# Reading a nanobody's interface with FRMPD2

The target is from human FERM and PDZ domain-containing protein 2 (FRMPD2): RDLCVVLLNGQHLEVKCDVESTVGAVFNAVTSFANLEELTYFGLAYMKSKEFFFLDSETRLCKIAPEGWREQPQKTSMNTFTLFLRIKFFVSHYGLLQHSLTRHQFYLQLRKDILEERLYCNEEILLQLGVLALQAEFGNYPKEQVESKPYFHVEDYIPASLIERMTALRVQVEVSEMHRLSSALWGEDAELKFLRVTQQLPEYGVLVHQVFSEKRRPEEEMALGICAKGVIVYEVKNNSRIAMLRFQWRETGKISTYQKKFTITSSVTGKKHTFVTDSAKTSKYLLDLCSAQHGFNAQMG

The starting nanobody: EVQLVESGGGLVQPGGSLTLSCAASGFTFSDYALAWYRQAPGKKRELVAGITSGGSTVYMDSVKGRFTISRDNAKNSVYLQMNSLRAEDTAVYYCAKEFGYDYLTGTYYFDYWGQGTLVTVSS

Predicted structure:
Amino acid sequence: RDLCVVLLNGQHLEVKCDVESTVGAVFNAVTSFANLEELTYFGLAYMKSKEFFFLDSETRLCKIAPEGWREQPQKTSMNTFTLFLRIKFFVSHYGLLQHSLTRHQFYLQLRKDILEERLYCNEEILLQLGVLALQAEFGNYPKEQVESKPYFHVEDYIPASLIERMTALRVQVEVSEMHRLSSALWGEDAELKFLRVTQQLPEYGVLVHQVFSEKRRPEEEMALGICAKGVIVYEVKNNSRIAMLRFQWRETGKISTYQKKFTITSSVTGKKHTFVTDSAKTSKYLLDLCSAQHGFNAQMG
Amino acid sequence: EVQLVESGGGLVQPGGSLTLSCAASGFTFSDYALAWYRQAPGKKRELVAGITSGGSTVYMDSVKGRFTISRDNAKNSVYLQMNSLRAEDTAVYYCAKEFGYDYLTGTYYFDYWGQGTLVTVSS
């Protein structure tokens, strides 16, 4: 049987496996192909409703595969099995990463998350990050360039929502001018500066998942942001999220689940905060994700 | 609806053996940790043994080497094998399911939904 793993560089890797193979076996094959040595930050995830859900290494592929994948070896839209190599654990500073290839993977994911509007920041920072990505790929501004003549596609460096607000022409002119005036910076040095900027963002390393309010009727859309530092509770309106509550792990007494419900109890106040998820499996996943992020935080000291 | 049904309790002589069983339903059994608790007359409930979804076990000191917790994910069941029973093991035994994680103690904590099964160790 075949499955597709999407790497952070955009490459689609076809992996041959048994129907009884585990996620761990696929992970080992993929990370070996990519020559990754610092494996603890990475995981395999599936996508559901534009959200990534990380898989345990012992999970059997047949338990998560699309209908028909086990029975029919030929590829169809109904039996296409796709997993994603993603970063699950984000270090507080890129200097903690031992290998340049690992830092490059962090750069690739953060760049993709900016472009796909999974990680938010203001327009000035978005333009700065676009220029840094240009520098990483092209280095200096082209010597024989006519200022109005494009040498890059704005969509590859700037998120669609900003292009819509500023227009493609204005974005192209602004990014080109910033690139022309920038200090010489190329390759890994530009990527490190990109990482330095993104690691300062409030939502750096935050894994966001949709939930709903238990107490408000009708149920309002909310989100939980789970990261090394703790849990962030968001209210979601008009495709915009606003942080309402933050729990550092030391302020978190207990997390519990019951069926579709996920409850955080504050160790400071004793107050319980309950959210509704789409399934008992999602509630359990979120509890386990919190536990994993808490454990990672303890290791970083 | 989560259900935990304990069985296998009874009267046994000191030094004897007994196997408790717990049938579970209403949740994905293999995803959760399970535990056995007991409560002797006039005493608070105490954790006897626990087993994680991955099979790692923990025991209270007084039962180490005498009791064994195990699970069968195909049968949605958890077991407590009790050997070398003593009078102080007399209690109602409760099966419990992982309810959450306690960040102050750094451990999972459990809840129980069954009536328990009585174990009496007496000559």
């Amino acid at each position: 049987r075949d499955l597709c793993v999407v790497l952070l560089n955009g490459q689609h890797l076809e992996v041959k496996c048994d129907v009884e193979s585990t996620v761990g076996a696929v992970f080992n094959a993929v990370t070996s192909f990519a020559n990754l040595e610092e494996l603890t930050y990475f995981g395999l995830a599936y996508m559901k409703s534009k959200e990534f859900f990380f898989l345990d290494s012992e999970t059997r592929l047949c338990k998560i595969a699309p209908e028909g994948w086990r029975e029919q070896p030929q590829k169809t839209s109904m039996n296409t099995f796709t997993l994603f190599l993603r970063i699950k654990f984000f270090v507080s500073h890129y200097g903690l990463l031992q290998h340049s290839l690992t830092r490059h993977q962090f750069y690739l994911q953060l760049r993709k998350d900016i472009l796909e509007e999974r990680l938010y920041c203001n327009e000035e920072i978005l333009l700065q990050l676009g220029v840094l990505a240009l520098q990483a790929e092209f280095g200096n501004y082209p010597k024989e360039q006519v200022e109005s003549k494009p040498y890059f596609h704005v969509e590859d460096y700037i998120p669609a929502s900003l292009i819509e607000r500023m227009t493609a022409l204005r974005v192209q002119v602004e990014v080109s001018e910033m690139h022309r005036l920038s200090s010489a910076l190329w390759g890994e040095d530009a990527e490190l500066k990109f990482l330095r900027v993104t690691q300062q963002l409030p939502e750096y390393g935050v894994l966001v998942h949709q939930v709903f309010s238990e107490k408000r009727r009708p149920e309002e859309e909310m989100a939980l942001g789970i990261c090394a530092k703790g849990v962030i509770v968001y209210e979601v309106k008009n495709n915009s999220r606003i942080a309402m509550l933050r729990f550092q792990w030391r302020e978190t007494g207990k997390i519990s689940t019951y069926q579709k419900k996920f409850t955080i109890t504050s160790s400071v106040t004793g107050k319980k905060h309950t959210f509704v998820t789409d399934s008992a499996k999602t509630s359990k996943y979120l509890l386990d994700l919190c536990s994993a992020q808490h454990g990672f935080n303890a290791q970083m000291g | 609806e989560v259900q935990l049904v304990e069985s296998g309790g009874g009267l046994v002589q000191p030094g004897g053996s007994l196997t408790l069983s717990c049938a579970a339903s209403g949740f994905t059994f293999s995803d959760y940790a399970l535990a056995w608790y007991r409560q002797a007359p006039g005493k608070k409930r105490e954790l006897v043994a626990g087993i994680t979804s991955g099979g790692s076990t923990v025991y209270m000191d007084s039962v180490k080497g005498r009791f064994t917790i195990s699970r069968d994910n195909a049968k949605n069941s958890v077991y407590l094998q009790m050997n070398s029973l003593r009078a102080e093991d007399t209690a109602v035994y409760y099966c419990a399911k992982e309810f959450g994680y306690d960040y102050l103690t750094g451990t999972y904590y459990f809840d129980y939904w069954g009536q328990g099964t009585l174990v009496t160790v007496s000559s």

The site combines a target strand, Gly253 to Tyr258, nearby loop residues Trp249 and Thr252, and a helix bearing Lys284, Leu287, Asp288, Ser291 and His294. The binder's CDR3 loop pairs with the strand through backbone hydrogen bonds and, along with CDR1, meets the helix.

All structures and effects here come from computation, not experiment. Residues are numbered sequentially along each chain, without an antibody scheme. Every mutation is in the binder, and each design is compared with its parent, the best design so far.

## CDR3 beside the target strand

Problem: Do Y103S, L104F and T107E make this binder stickier to the target?

Solution: No, it is predicted to be about equally sticky. Binder Tyr103 lies against the target's Trp249, Thr252 to Ile255, and His294. In the new, different pose, Ser103 instead hydrogen-bonds to target Thr257, Glu107 forms a salt bridge with target Lys284, and Phe104 finds no lasting partner. The new contacts may offset the lost ones. The parent stays.

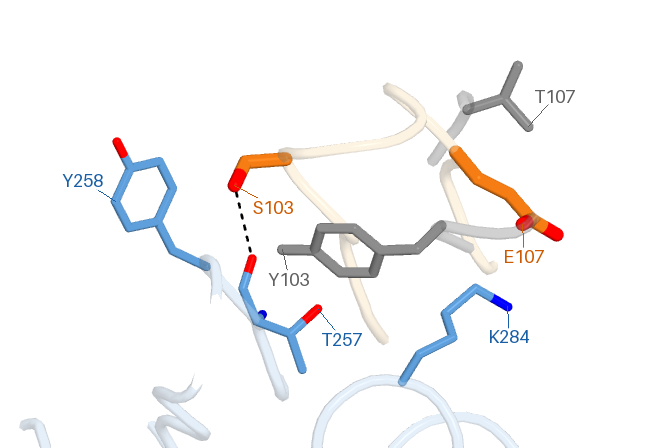
Y103S and T107E near target Thr257, Tyr258 and Lys284, with the old binder laid onto the new pose; old side chains are gray, new ones orange and target residues blue. In every panel, a dashed line is a polar contact in that particular model; some don't hold up in repeat predictions, and the text doesn't count them.

Problem: What happens to binding in the Y103T design?

Solution: It likely goes up. Threonine gives up tyrosine's contact with target Lys254 and Ile255 but still rests against Trp249, Thr252 and His294. It adds hydrogen bonds to the target backbone at Trp249 and Gly253, and to His294. Binder Tyr101 and Tyr108 also gain helix contacts, suggesting that a compact residue lets the loop settle better. This becomes the parent.

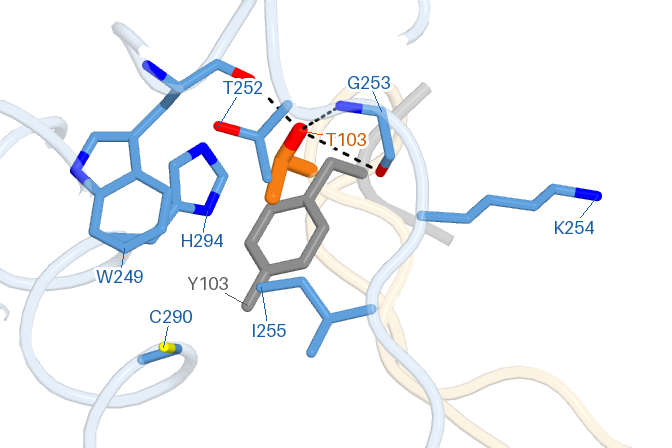
Y103T among target Trp249, Thr252, Gly253 and His294.

Problem: What is the effect of T103S, T107E and Y108V on binding?

Solution: Negative, by prediction. The pose changes, and Ser103 moves to target Thr257 and Tyr258. Val108 loses tyrosine's packing against target Leu287 and Ser291 and its hydrogen bonds to Asp288 and Ser291. Both shifted designs share Ser103 and Glu107, so neither residue can be blamed alone. The parent stays.

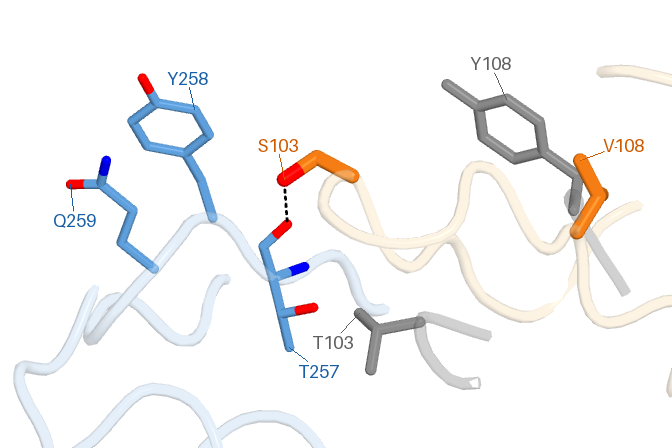
T103S and Y108V with target Thr257, Tyr258 and Gln259, the old binder laid onto the new pose.

## CDR1 and CDR3 across helix and strand

Problem: With A33R and F99T, does the binder still hold on as well as before?

Solution: Yes, and it is predicted to hold far better. Ala33 has no stable contact, whereas Arg33 reaches target Asp288 for a salt bridge, despite the like charge of Lys284 nearby. Thr99 loses phenylalanine's contact with target Ser256 but keeps the backbone bond to Thr257. The charge pair is a tempting explanation, but the mutations are not separated. Both are carried forward.

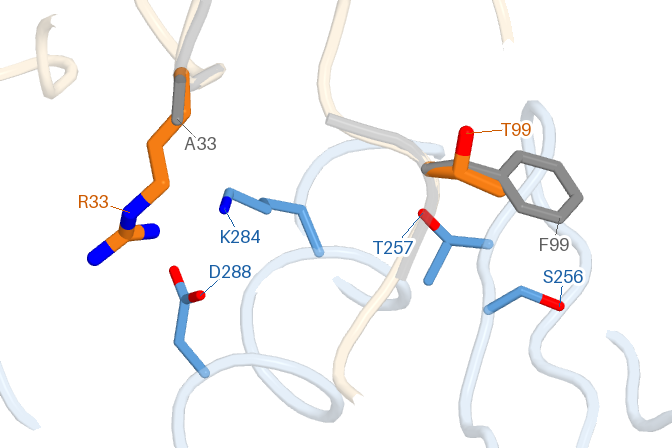
F99T and A33R with target Ser256, Thr257, Lys284 and Asp288.

Problem: In which direction, if any, do Y32L, E98H and T103N move binding?

Solution: Sharply downward, by prediction. In the parent, Tyr32 leans on target Lys284, Glu98 pairs with that lysine's charge, and Thr103 sits by target Trp249. The new design cannot be placed reliably, so its contacts cannot explain the loss. The parent stays.

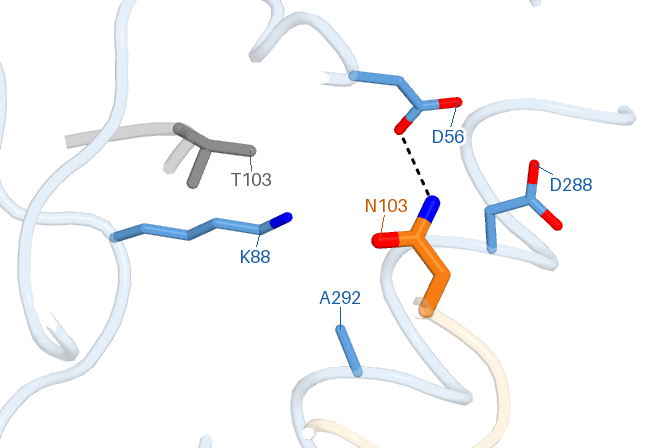
T103N with target Asp56, Lys88, Asp288 and Ala292, the old binder laid onto the new pose.

Problem: How would G100L, Y108W and Y112W change engagement with the target?

Solution: They greatly weaken modelled engagement. Gly100 only grazes the target, while Leu100 presses against its Lys254 and Ser256. Trp108 keeps the helix packing but lacks tyrosine's hydrogen bonds, and Trp112 loses contact with target Tyr258. The backbone bond from binder Thr99 to target Thr257 also goes, suggesting that added bulk disturbs strand pairing. New contacts elsewhere do not compensate, and the parent stays.

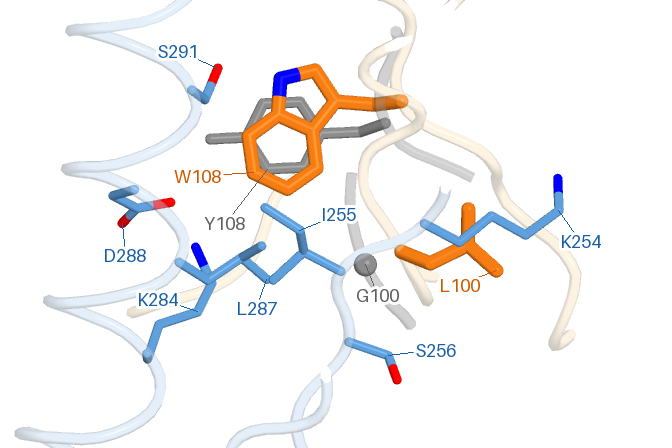
Y108W and G100L with target Lys254, Ser256, Leu287, Asp288 and Ser291.

Problem: Do E98M, T103I and L104E make the binder stickier?

Solution: No, it is expected to be much less sticky. Met98 touches target Lys284 and Leu287 but cannot replace glutamate's salt bridge. Ile103 retains the packing without threonine's side-chain hydrogen bonds, and Glu104 loses leucine's contact with target Arg250. Losing the charge partner of Lys284 is a plausible cost, though not an isolated one. The parent stays.

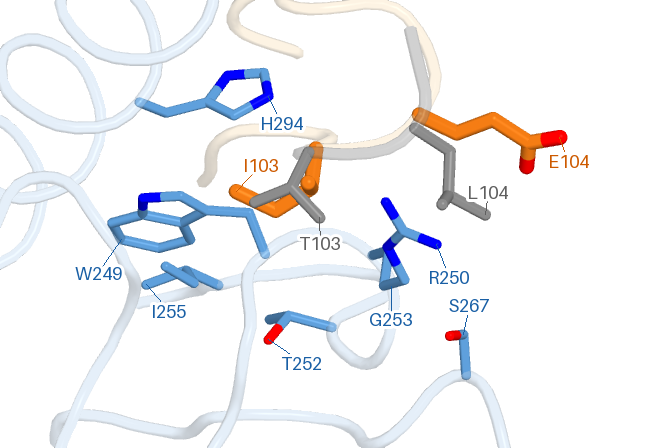
T103I and L104E with target Trp249, Arg250, Gly253 and His294.

Problem: What happens to binding with R33A, T99F and T103I?

Solution: It likely goes down. Ala33 gives up the bridge to target Asp288, Phe99 regains contact with target Ser256, and Ile103 again lacks threonine's hydroxyl. Reversing the earlier favorable pair could account for the decline, so this says little against isoleucine itself. The parent stays.

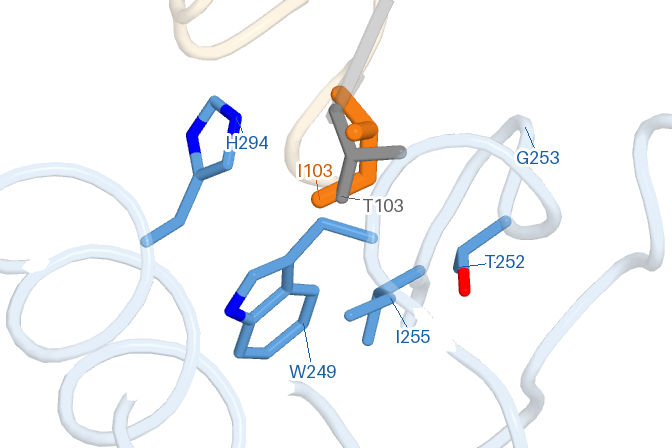
T103I among target Trp249, Thr252, Gly253, Ile255 and His294.

Problem: How do G50Y, T103V and L104E affect binding?

Solution: Positively, though the predicted gain is slight. Val103 trades threonine's extra hydrogen bonds for packing against target Gly253 and Ile255, keeping the backbone bond to Gly253. Binder position 50 has no stable contact before or after, and Glu104 lets go of target Arg250. No single mutation earns the credit, but tolerance of Glu104 here adds to the suspicion of E98M earlier. All three are carried forward.

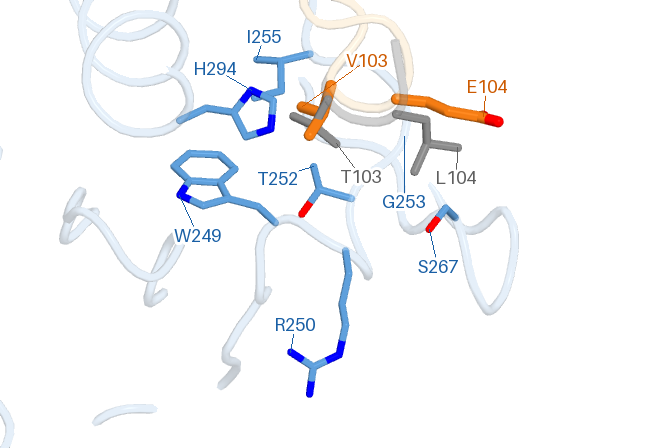
T103V and L104E with target Trp249, Arg250, Gly253, Ile255 and His294.

## The CDR1 and CDR2 rim, and CDR3 side chains

Problem: Does the D31E design hold on as well as its parent?

Solution: Yes, about as well, by prediction. Either acid only brushes target Lys281 and Lys284, so the extra reach appears to buy nothing. The parent stays.

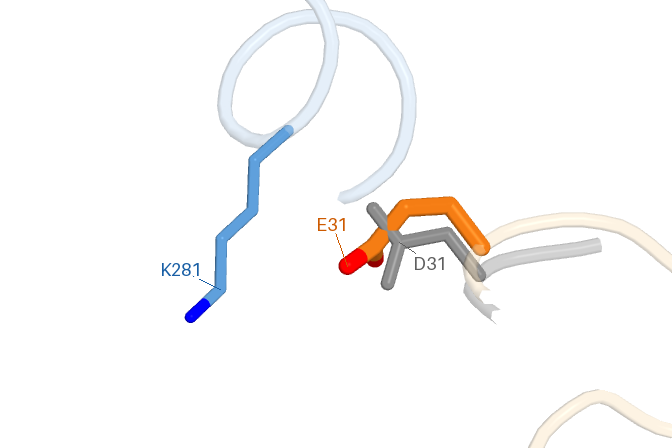
D31E beside target Lys281.

Problem: Which way, if any, does binding move with S53H, E104A and F110Y?

Solution: No clear change is predicted. Unlike serine, His53 hydrogen-bonds to target Asp56 and rests against target Thr59. Binder position 104 remains marginal, and 110 still lacks a lasting contact. Meanwhile binder Arg33 loses both its bridge to target Asp288 and its closeness to Lys284, so gains and losses may cancel. The parent stays.

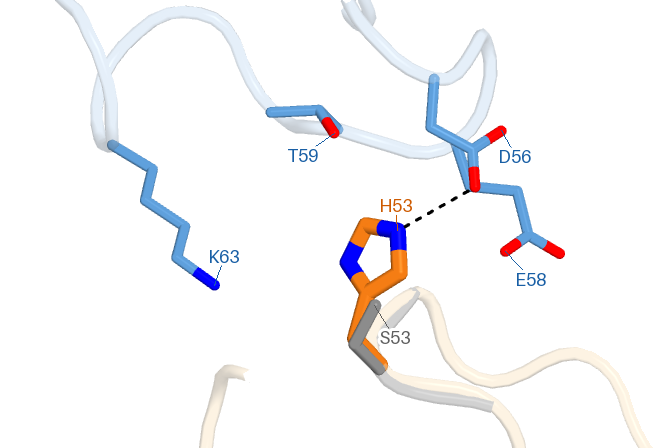
S53H with target Asp56, Glu58, Thr59 and Lys63.

Problem: How would Y101F and V103T change engagement?

Solution: They leave computed engagement about unchanged. Phe101 loses the hydrogen bond to target His294 but keeps the ring against Leu287, Ser291 and His294. Thr103 restores hydrogen bonds around target Trp249. Either both hydroxyls matter little or their effects balance. The parent stays.

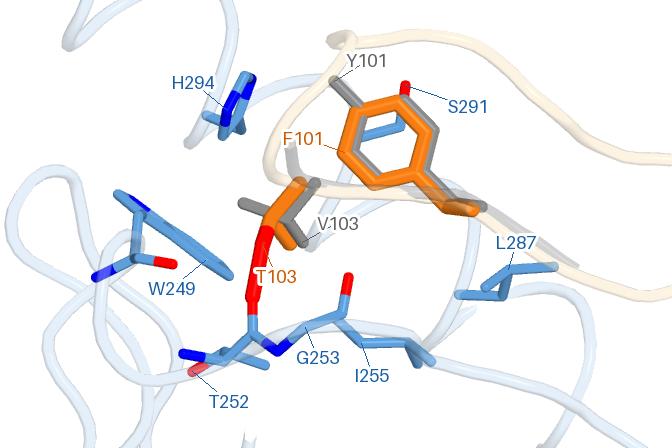
V103T and Y101F with target Trp249, Ile255, Leu287, Ser291 and His294.

Problem: Does G54R make the binder stickier?

Solution: No, it is modelled as about equally sticky. Glycine only skims target Glu58, while arginine forms salt bridges with target Asp56 and Glu58. Yet binder Arg33 loses its bridge, and Glu98 and Val103 lose some packing. The gain at the rim seems to be paid for elsewhere. The parent stays.

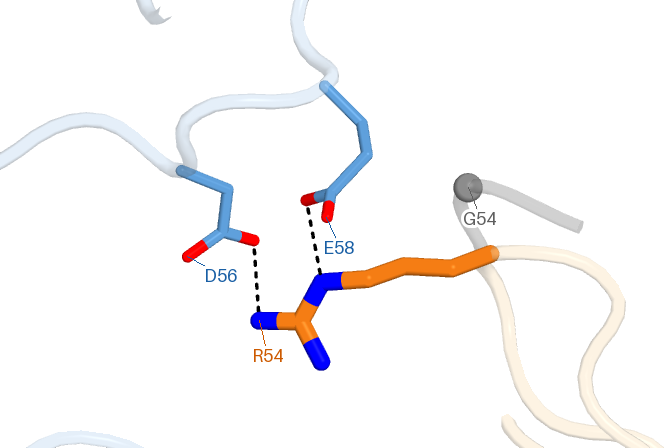
G54R with target Asp56 and Glu58.

Problem: What happens to binding with T99I, E104A and F110Y?

Solution: It likely stays put. Ile99 keeps the backbone bond to target Thr257, which needs no hydroxyl. Ala104, like glutamate, hardly reaches the target, and position 110 remains unengaged. Binder Arg33 again parts from target Asp288 and Lys284, suggesting that its bridge is not essential. The parent stays.

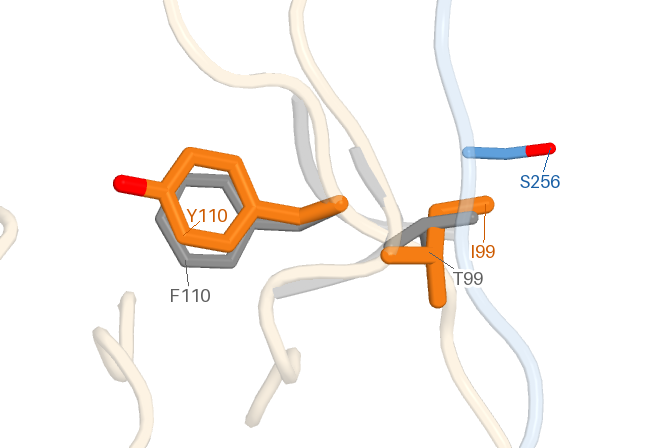
T99I and F110Y with target Ser256.

## The whole interface

The best design carries A33R, G50Y, F99T, Y103V and L104E. It is predicted to bind far better than the starting nanobody, with a confidently modelled interface.

Its sequence: EVQLVESGGGLVQPGGSLTLSCAASGFTFSDYRLAWYRQAPGKKRELVAYITSGGSTVYMDSVKGRFTISRDNAKNSVYLQMNSLRAEDTAVYYCAKETGYDVETGTYYFDYWGQGTLVTVSS

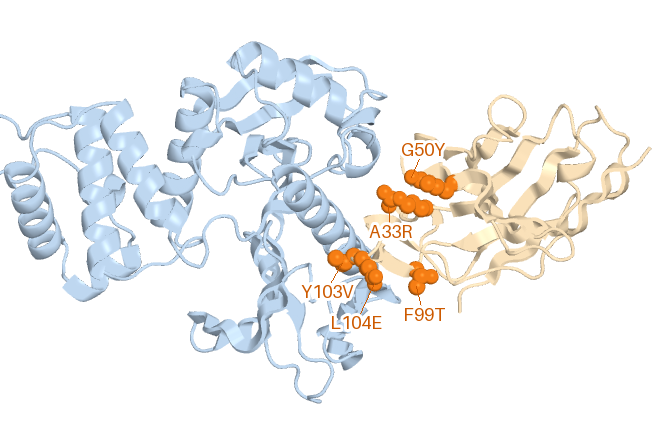
The final complex, with the target pale blue, the binder pale orange and side chains that differ from the start as orange spheres.

Along the target strand, the predictions favor backbone pairing from binder positions 99, 101 and 103 to Thr257, Ile255 and Gly253. Position 103 suits compact, branched valine or threonine, and 99 accepts threonine or isoleucine.

Against the target helix, they favor an aromatic ring at binder position 101, tyrosine at 108, and Tyr32 and acidic Glu98 beside target Lys284. Arg33 together with Thr99 brings the largest predicted gain. At the rim, binder Thr52 and Ser56 hydrogen-bond to target Glu58, but extra contacts nearby bring no net benefit.

The predictions disfavor combinations that remove the charge at binder position 98, crowd Gly100 or replace Tyr108, although none of these changes is tested alone.